# Editing a nanobody against a Bacillaceae endospore appendage protein

The target was an endospore appendages core domain-containing protein from Bacillaceae, possibly a single domain of it.

Target sequence: MCGVYSDSGSACCPQAQIVQEEICGNINELLVAETLWEAPAGSYVSATFQVFNSASSAGSIVTAGDVVLTALPGNTVSESVNNPTLFTVTTLAGITGTYCITLYKRVLA

Starting nanobody (VHH): EVQLVESGGGLVQAGESLRLSCAASGSSGGIEEGGWYRQPPGKQREGVAAIVSSGETSYAESVKGRFAISKANAKNTVYLQMNSLRPEDTAVYYCKVQISTRSYWGQGTQVTVSS

Co-folded model of the target and the binder:
């Protein structure tokens, strides 16, 4: 195992490992630009943002921040971005939904 | 610094109308998404209305058909038209907007509806 101060290329030590983190939660109705997740720039290499809107919902779930998605009732929408920092939602009345954020960050082995 | 200026609140009689305004200043961008919350006396803050960047609107069931939200992008302002007001609409009303990937709260404006 190379130490934390190794700055040589792959010849000296293994490439940095990519660690996956997952954050999921419920989305309540009638939220205005509600921040579900944020991080300082450079904290994560990439993320996949996913929103599920229940088929019983009366309206859409709209995201903002690094991704702009619109989930109609009964649909799941997702998008992946590099260097994520912010994920917000605006929900319409009468909705039930969930979100999941899959985050990837580089750690030194 | 972005500042929100809320106006239009006050004391009215049941059945009357008020129009709340929430104007953003000090921003380089326009309002992307916006809405209104209210906090009735002794109760938790609750969402009232929302408008998304596409112009689609939504309302809490208790105000549907009586309230109308709109935004004027050229004025960087969100409006809440409140018709057929009832005493239960008495609350502090707060606007919340998203501009350039950040959200901002207004300071709140009191709406009081007497019977």
């Amino acid at each position: 195992m190379c130490g934390v101060y190794s700055d040589s290329g792959s010849a000296c030590c293994p490439q940095a490992q990519i660690v996956q983190e997952e954050i999921c939660g419920n989305i309540n109705e009638l939220l205005v630009a509600e921040t579900l997740w944020e991080a300082p720039a450079g904290s994560y290499v990439s993320a996949t943002f996913q929103v599920f809107n229940s088929a019983s919902s009366a309206g859409s779930i709209v995201t903002a921040g690094d991704v702009v998605l619109t989930a109609l009732p009964g649909n799941t929408v997702s998008e992946s971005v590099n260097n994520p920092t912010l994920f917000t939602v605006t929900t319409l009345a009468g909705i039930t939904g969930t979100y999941c954020i899959t985050l990837y960050k580089r750690v030194l082995a | 610094e972005v500042q929100l200026v809320e106006s239009g609140g006050g004391l009215v009689q049941a059945g009357e109308s008020l129009r709340l305004s929430c104007a953003a200043s000090g921003s380089s961008g326009g309002i992307e998404e916006g809405g209104w919350y209210r906090q009735p006396p002794g109760k938790q803050r609750e969402g009232v209305a929302a408008i998304v960047s596409s112009g689609e609107t939504s309302y809490a069931e208790s105000v549907k058909g009586r309230f109308a939200i709109s935004k004027a992008n050229a004025k960087n302002t969100v409006y809440l038209q409140m018709n057929s007001l009832r005493p239960e609409d008495t609350a502090v009303y707060y606007c919340k907007v998203q501009i350039s990937t950040r959200s901002y709260w207004g300071q709140g404006t009191q709406v009081t509806v007497s019977s």

All structures and binding effects described here were computed, and none was measured at the bench. Residues are numbered sequentially along each chain, not by an antibody scheme.

The starting binder sat across two stretches of the target. On one, its framework Tyr37 and CDR3 Lys96 both touched the target's loop residue Val32 and hydrogen-bonded to its backbone, and Lys96 formed a salt bridge with the target's Glu34. Binder Gln98 lay against target Ala33 and reached across to hydrogen-bond with Thr88, on the other stretch. There, CDR1 Glu33 hydrogen-bonded to the target's strand residue Thr90, which CDR2 Val52 also touched. CDR2 Glu56 and Ser58 rested on target Leu92, with Ser58 hydrogen-bonding to the backbone of target Ala93.

Each variant was built on, and compared with, the best design so far, called the template.

## 1. E33T and G35D

Evaluated E33T with G35D, both in CDR1. Predicted verdict: a large loss. In the template, Glu33 hydrogen-bonded to target Thr90 and Gly35 grazed target Val32. The variant could not be placed reliably. Threonine may have been too short to keep the bond, or aspartate may have put a charge beside a nonpolar side chain; the two effects could not be separated.

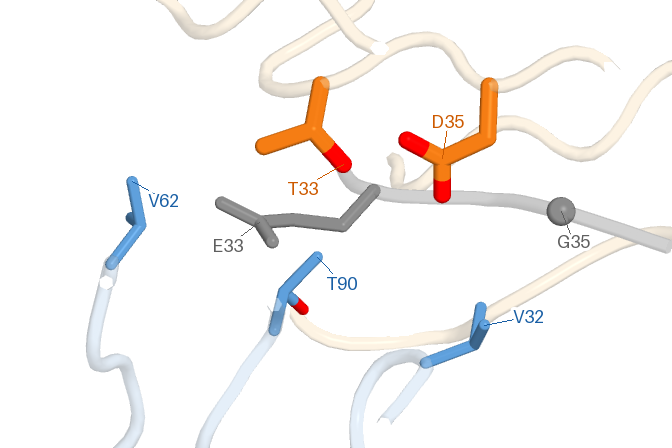
E33T and G35D near target Val32, Val62 and Thr90, with old side chains in gray, new ones in orange and target residues in blue. In every panel, a dashed line is a polar contact in that particular model; the text counts only contacts that most of the models share.

## 2. G35L

The sequence containing G35L was predicted to bind far more loosely. The binder's slight contact between Gly35 and target Val32 gave way to an uncertain pose. Leucine would ordinarily suit a valine neighbour, so the likelier problem was a lack of room, or a backbone that depended on glycine.

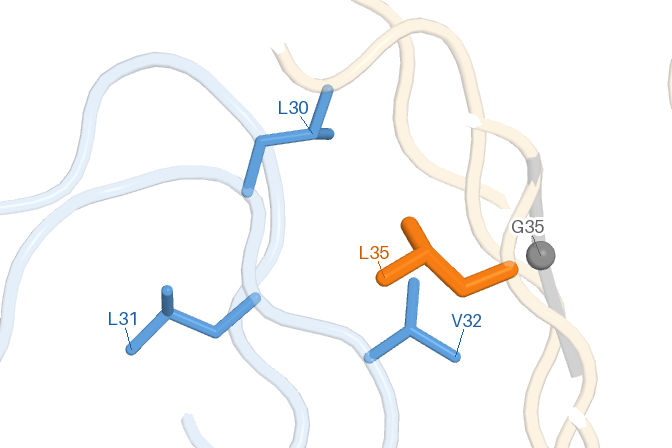
G35L laid onto the template's pose, with target Leu30, Leu31 and Val32.

## 3. G34S and G35N

With G34S and G35N, the binder likely ranked below the template. Both CDR1 glycines had only brushed target Val32, and with these small polar replacements no dependable complex emerged. That fitted a need for glycine at position 35, although Ser34 may have contributed.

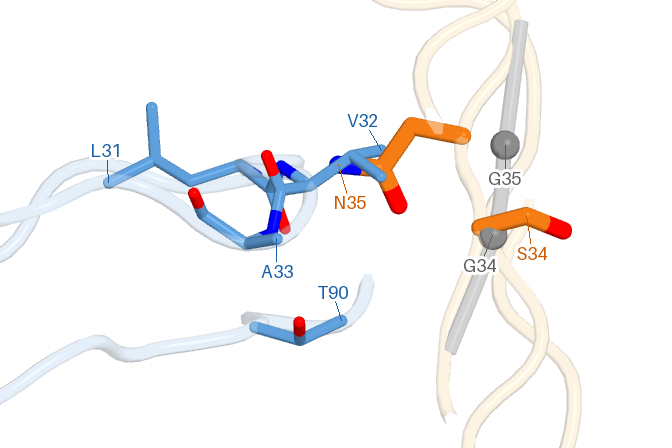
G34S and G35N laid onto the template's pose, with target Leu31, Val32, Ala33 and Thr90.

## 4. V52I and S58R

Adding V52I and S58R to CDR2 was expected to weaken binding. Binder Val52 had leaned on target Thr90, while Ser58 had touched target Leu92 and bonded to the Ala93 backbone. The new arrangement was unresolved. Replacing serine with a long, charged arginine was the more drastic change, but neither edit was tested alone.

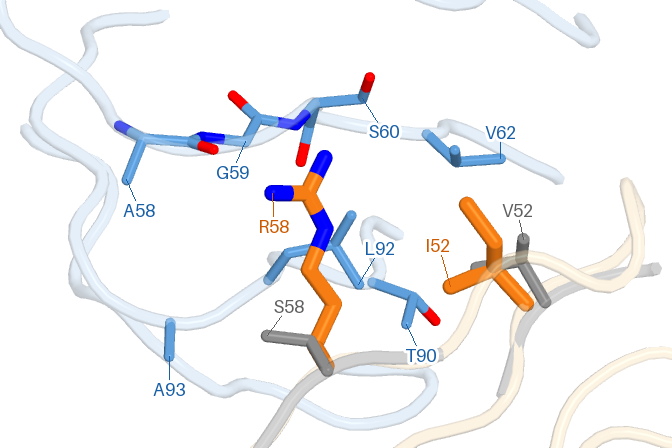
V52I and S58R laid onto the template's pose, with target Ser60, Val62, Thr90, Leu92 and Ala93.

## 5. S58H

What S58H did to predicted binding was weaken it greatly. Binder Ser58 had fitted against the target's Leu92–Ala93 loop, and histidine left no trustworthy pose. Histidine can also form hydrogen bonds, but its ring was probably too bulky for a position so near the target backbone.

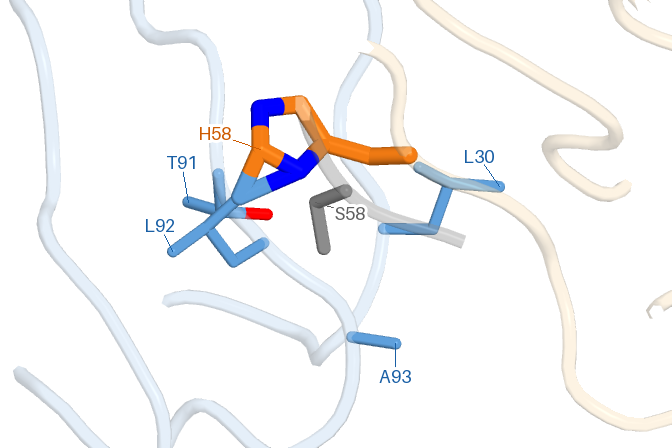
S58H beside target Leu30, Thr91, Leu92 and Ala93.

## 6. Q98G and S103P

Evaluated Q98G with S103P, both in CDR3. Predicted verdict: a large gain. Gly98 gave up glutamine's hydrogen bond to target Thr88 and kept only a faint contact with target Ala33. Position 103, where serine had hardly reached Ala33, now set a proline ring against both Ala33 and Thr88. Binder Tyr37 also gained a hydrogen bond to target Glu34.

Removing the glutamine may have made room for the proline, which offers a nonpolar surface and can stiffen a loop. Neither edit could be credited alone, and both passed into the new template.

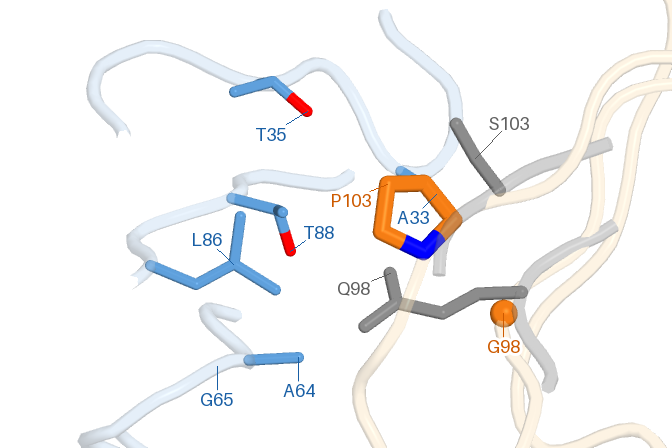
Q98G and S103P among target Ala33, Thr35, Ala64, Gly65, Leu86 and Thr88.

## 7. A50R

The sequence containing A50R bound far more loosely in the prediction. CDR2 Ala50 had been in light contact with target Leu30, Val32, Thr90 and Thr91, and the arginine variant found no convincing placement. A large charged group was probably hard to bury in this uncharged, partly hydrophobic patch.

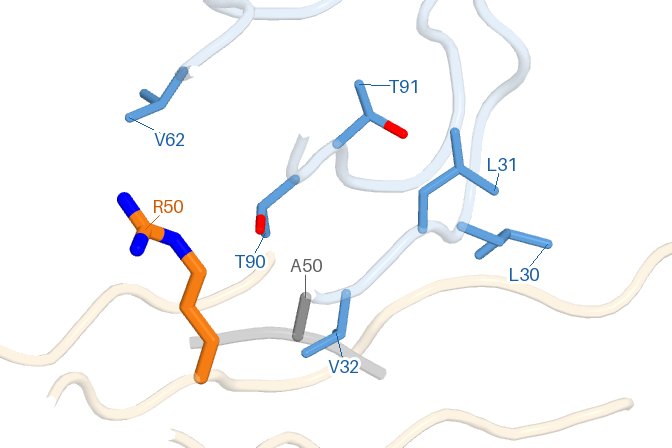
A50R facing target Leu30, Val32, Thr90 and Thr91.

## 8. S58L

With S58L, the binder likely ranked far below the template. Leu58 still touched target Leu92 but lost serine's contact and hydrogen bond with Ala93. Across the interface, binder Thr101 lost a backbone-to-backbone hydrogen bond with target Gly65, and binder Pro103 came off target Ala33 and Thr88. These distant losses suggested that the extra bulk had shifted the whole binder.

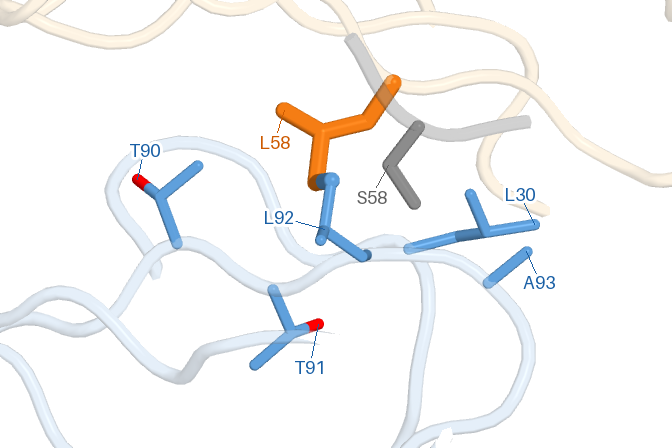
S58L beside target Leu30, Thr90, Leu92 and Ala93.

## 9. S58A

Adding S58A to the binder was expected to make little difference, and the template kept its serine. Ala58 stayed snug against target Leu92 and Ala93 without the hydrogen bond. That bond therefore appeared dispensable, and the results with histidine and leucine were better explained by size.

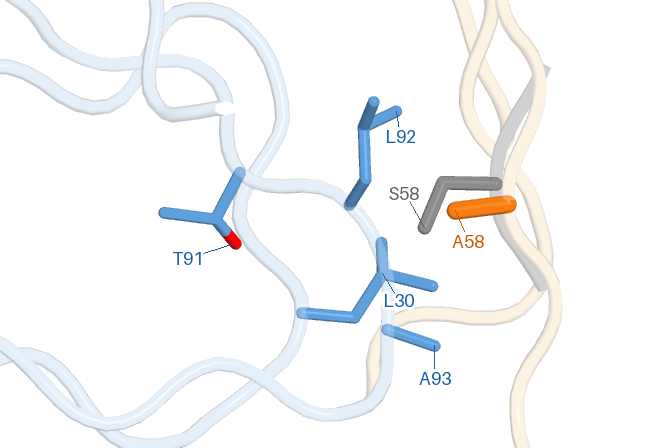
S58A beside target Leu30, Thr91, Leu92 and Ala93.

## 10. V52L

What V52L did to modelled binding was strengthen it. In the current template, CDR2 Val52 rested on target Leu92. Leucine kept that contact and also reached the target's strand residues Val62 and Thr90. Its extra length plausibly let it cover a hydrophobic patch that valine could not span. Leu52 joined the template.

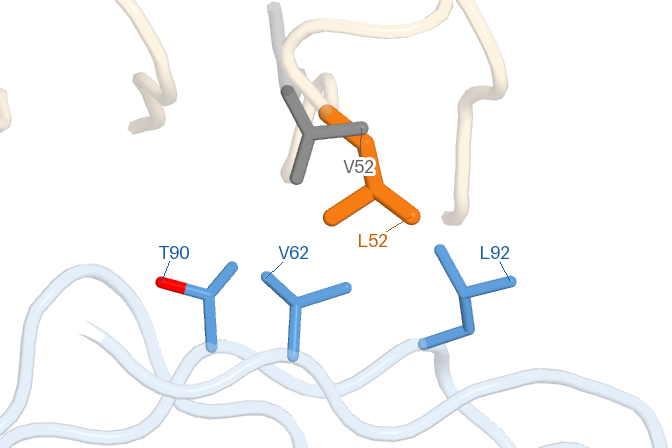
V52L against target Val62, Thr90 and Leu92.

## 11. A50M and T57M

Evaluated A50M with T57M, both in CDR2. Predicted verdict: neutral, so neither was kept. Met50 extended alanine's contact with target Leu30 to Leu31 and Val32, while Met57, like threonine, only skimmed target Leu92. Binder Glu33 gained a hydrogen bond to target Thr90, but binder Tyr37 lost its bond to target Glu34, and binder Leu52 left target Val62. Position 50 evidently accepted a flexible nonpolar chain, with gains and losses perhaps cancelling.

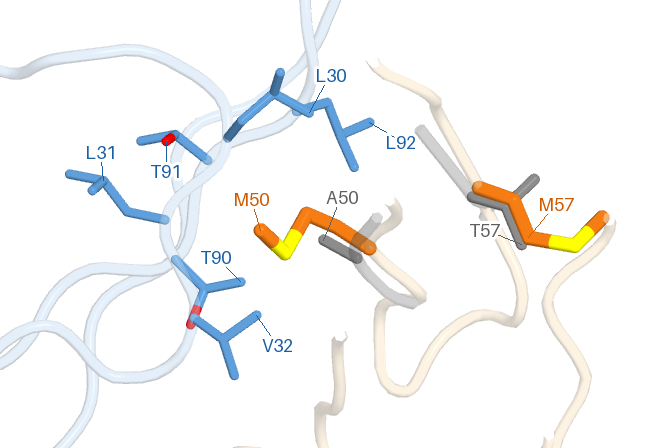
A50M and T57M with target Leu30, Leu31, Val32 and Leu92.

## 12. G34N and K96L

The sequence containing G34N and K96L was computed to bind much more loosely, and its pose was uncertain. Binder Gly34 had been marginal to target Val32. Binder Lys96 had lain along target Val32 and Ala33, hydrogen-bonded to both backbones and formed the salt bridge with target Glu34. Leucine's side chain can make none of those polar links, which made it the likelier cause, though Asn34 was not ruled out.

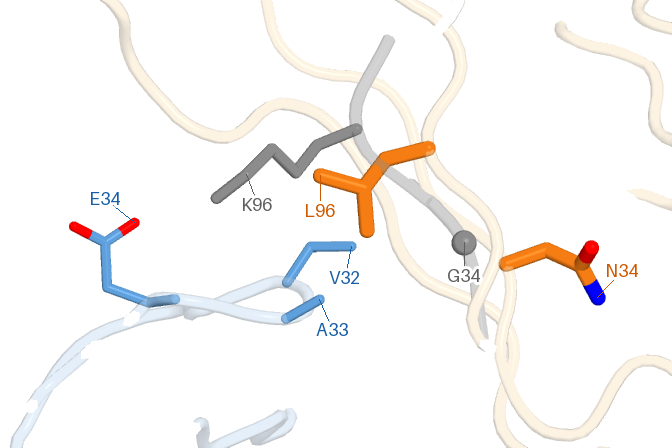
G34N and K96L near target Val32, Ala33 and Glu34.

## 13. S58G and T101R

With S58G and T101R, the binder likely ranked above the template. CDR2 Gly58 lost serine's hydrogen bond and only lightly touched target Leu30, Leu92 and Ala93. CDR3 Arg101 kept threonine's contact and backbone hydrogen bond with target Gly65, and its longer chain also reached target Val68. The wider reach may have helped, as may reduced crowding at position 58. The edits were not separated, and both entered the template.

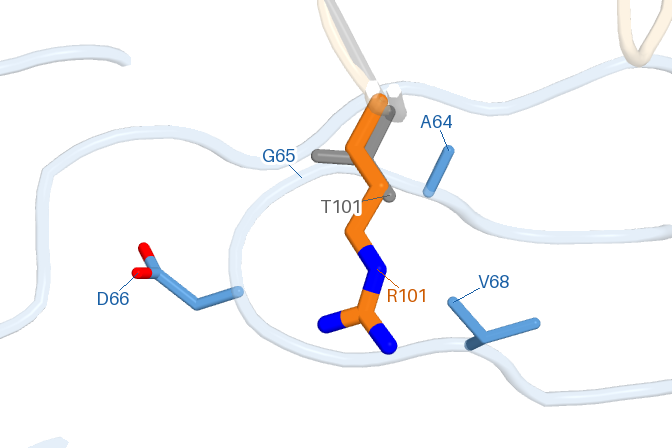
T101R near target Ala64, Gly65, Asp66 and Val68.

## 14. E56L

Adding E56L to CDR2 left expected binding about the same, and Glu56 was retained. The glutamate had lain against target Leu92, whereas leucine scarcely reached it. Making this position hydrophobic thus produced no closer fit, even with a leucine nearby on the target.

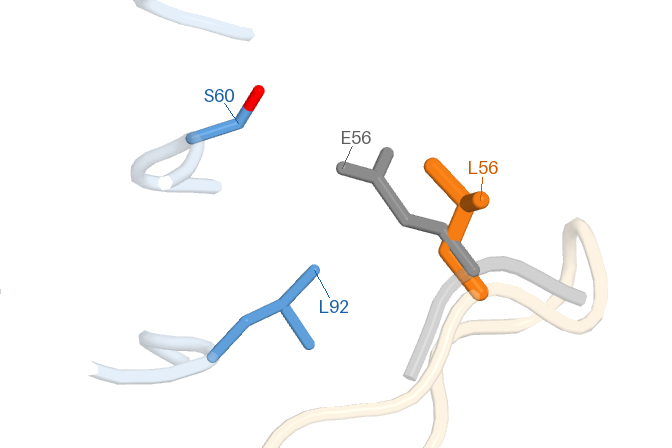
E56L near target Ser60 and Leu92.

## 15. A50Y and K96L

What A50Y and K96L did to predicted binding was weaken it severely. No reliable complex remained to inspect. Binder Ala50 had sat against target Leu30, where a rigid tyrosine ring might fit less easily than methionine had. Leu96 again removed the side chain that bonded to target Val32, Ala33 and Glu34. Both variants carrying K96L fared very poorly, which implicated the lysine without isolating it.

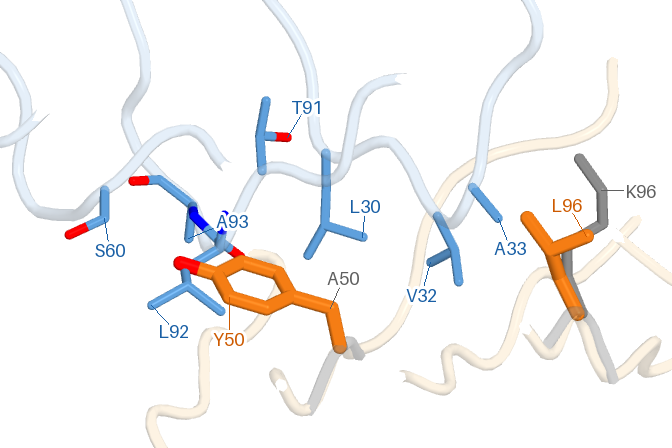
A50Y and K96L laid onto the template's pose, with target Leu30, Val32, Ala33 and Leu92.

## 16. G35M and V97L

Evaluated G35M in CDR1 with V97L in CDR3. Predicted verdict: a large loss. Binder Gly35 and Val97 had just grazed target Val32 and Ala33, respectively, and the variant had no well-defined pose. The result matched the earlier substitutions at position 35 and suggested that even a flexible side chain did not fit there, although Leu97 could have shared the blame.

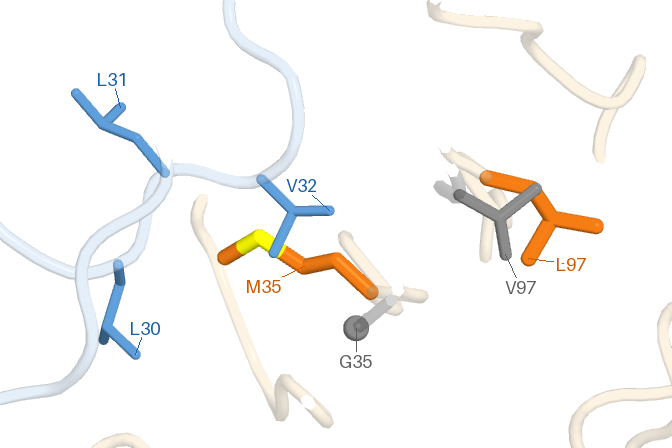
G35M and V97L with target Leu30, Leu31 and Val32.

## 17. V97F

The sequence containing V97F was predicted to bind more loosely. Like valine, Phe97 made only a glancing contact with target Ala33. Binder Glu33 gained contact with target Val62, but Lys96 lost its hydrogen bond to the target's Val32 backbone, and Pro103 lost its hold on target Ala33. The ring probably acted indirectly, by disturbing the CDR3 residues around it.

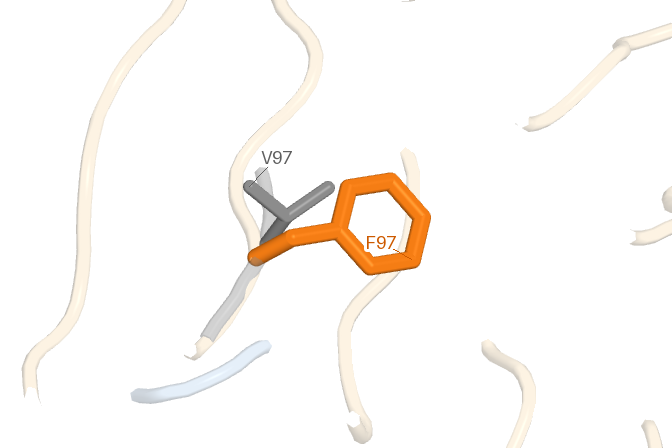
V97F, with no target residue close enough to be drawn.

## 18. G35P and G98K

With G35P and G98K, the binder likely ranked far below the template. Binder Gly35 had been at the margin of target Val32, and Gly98 at that of target Ala33; the variant's placement was unreliable. Proline could have distorted the backbone at position 35, and lysine could have crowded binder Pro103. Either would explain the result.

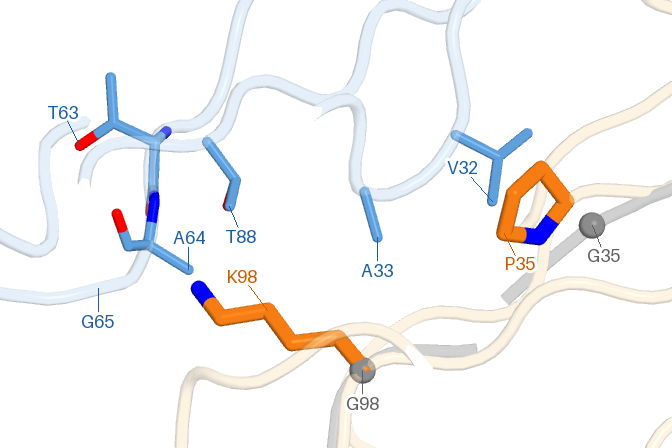
G35P and G98K laid onto the template's pose, with target Val32, Ala33, Ala64, Gly65 and Thr88.

## 19. G58S and R101W

Adding G58S and R101W was expected to make binding weaker. Binder Ser58 regained its close contact with target Leu92 and its bond to the Ala93 backbone. Trp101 kept the backbone hydrogen bond with target Gly65 and touched Ala64 and Val68, where arginine had touched Gly65 and Val68. These contacts did not explain the decline. The Gly58–Arg101 pair stayed in the template, its individual contributions still unknown.

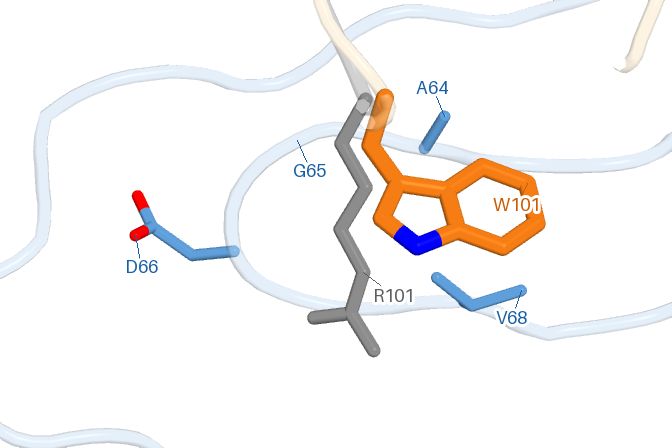
R101W near target Ala64, Gly65, Asp66 and Val68.

## The final design

The best design was variant 13, which carried V52L, S58G, Q98G, T101R and S103P. It was predicted to bind far better than the start, with a confidently modelled interface.

Final sequence: EVQLVESGGGLVQAGESLRLSCAASGSSGGIEEGGWYRQPPGKQREGVAAILSSGETGYAESVKGRFAISKANAKNTVYLQMNSLRPEDTAVYYCKVGISRRPYWGQGTQVTVSS

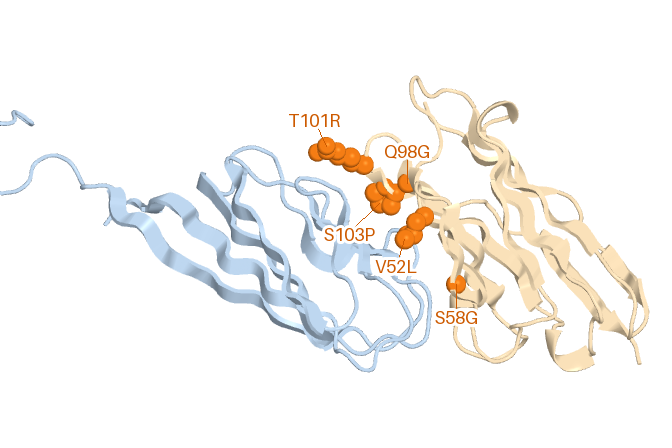
The whole final complex, with the target in pale blue, the binder in pale orange and the side chains that differ from the start as orange spheres.

## What this target wants from a binder

The predictions favor a polar anchor on the target's Val32–Glu34 segment. Binder Lys96 and Tyr37 supplied it, bonding to exposed backbone and to Glu34. Tyr37 was never varied and Lys96 was replaced only alongside other edits, so their importance was inferred.

Around that anchor, the predictions favor modest nonpolar contacts. The clearest single gain came from leucine at binder position 52, spanning target Val62, Thr90 and Leu92. Pro103, introduced with Gly98, covered target Ala33 and Thr88. Arg101, introduced with Gly58, kept a backbone bond to target Gly65 while reaching Val68. Binder Glu33 rested on target Ala33 and Thr90, and Glu56 on target Leu92, where switching to leucine brought no benefit.

Elsewhere, the predictions favor leaving space. Binder position 35 did best as glycine, since every variant that replaced it fared worse. Position 58 suited glycine, alanine or serine, and position 50 suited alanine while tolerating methionine. The changes to avoid are bulk at 58, arginine at 50, phenylalanine at 97 and probably removal of the lysine at 96. A residue that hardly touched this target was not necessarily one with room to grow.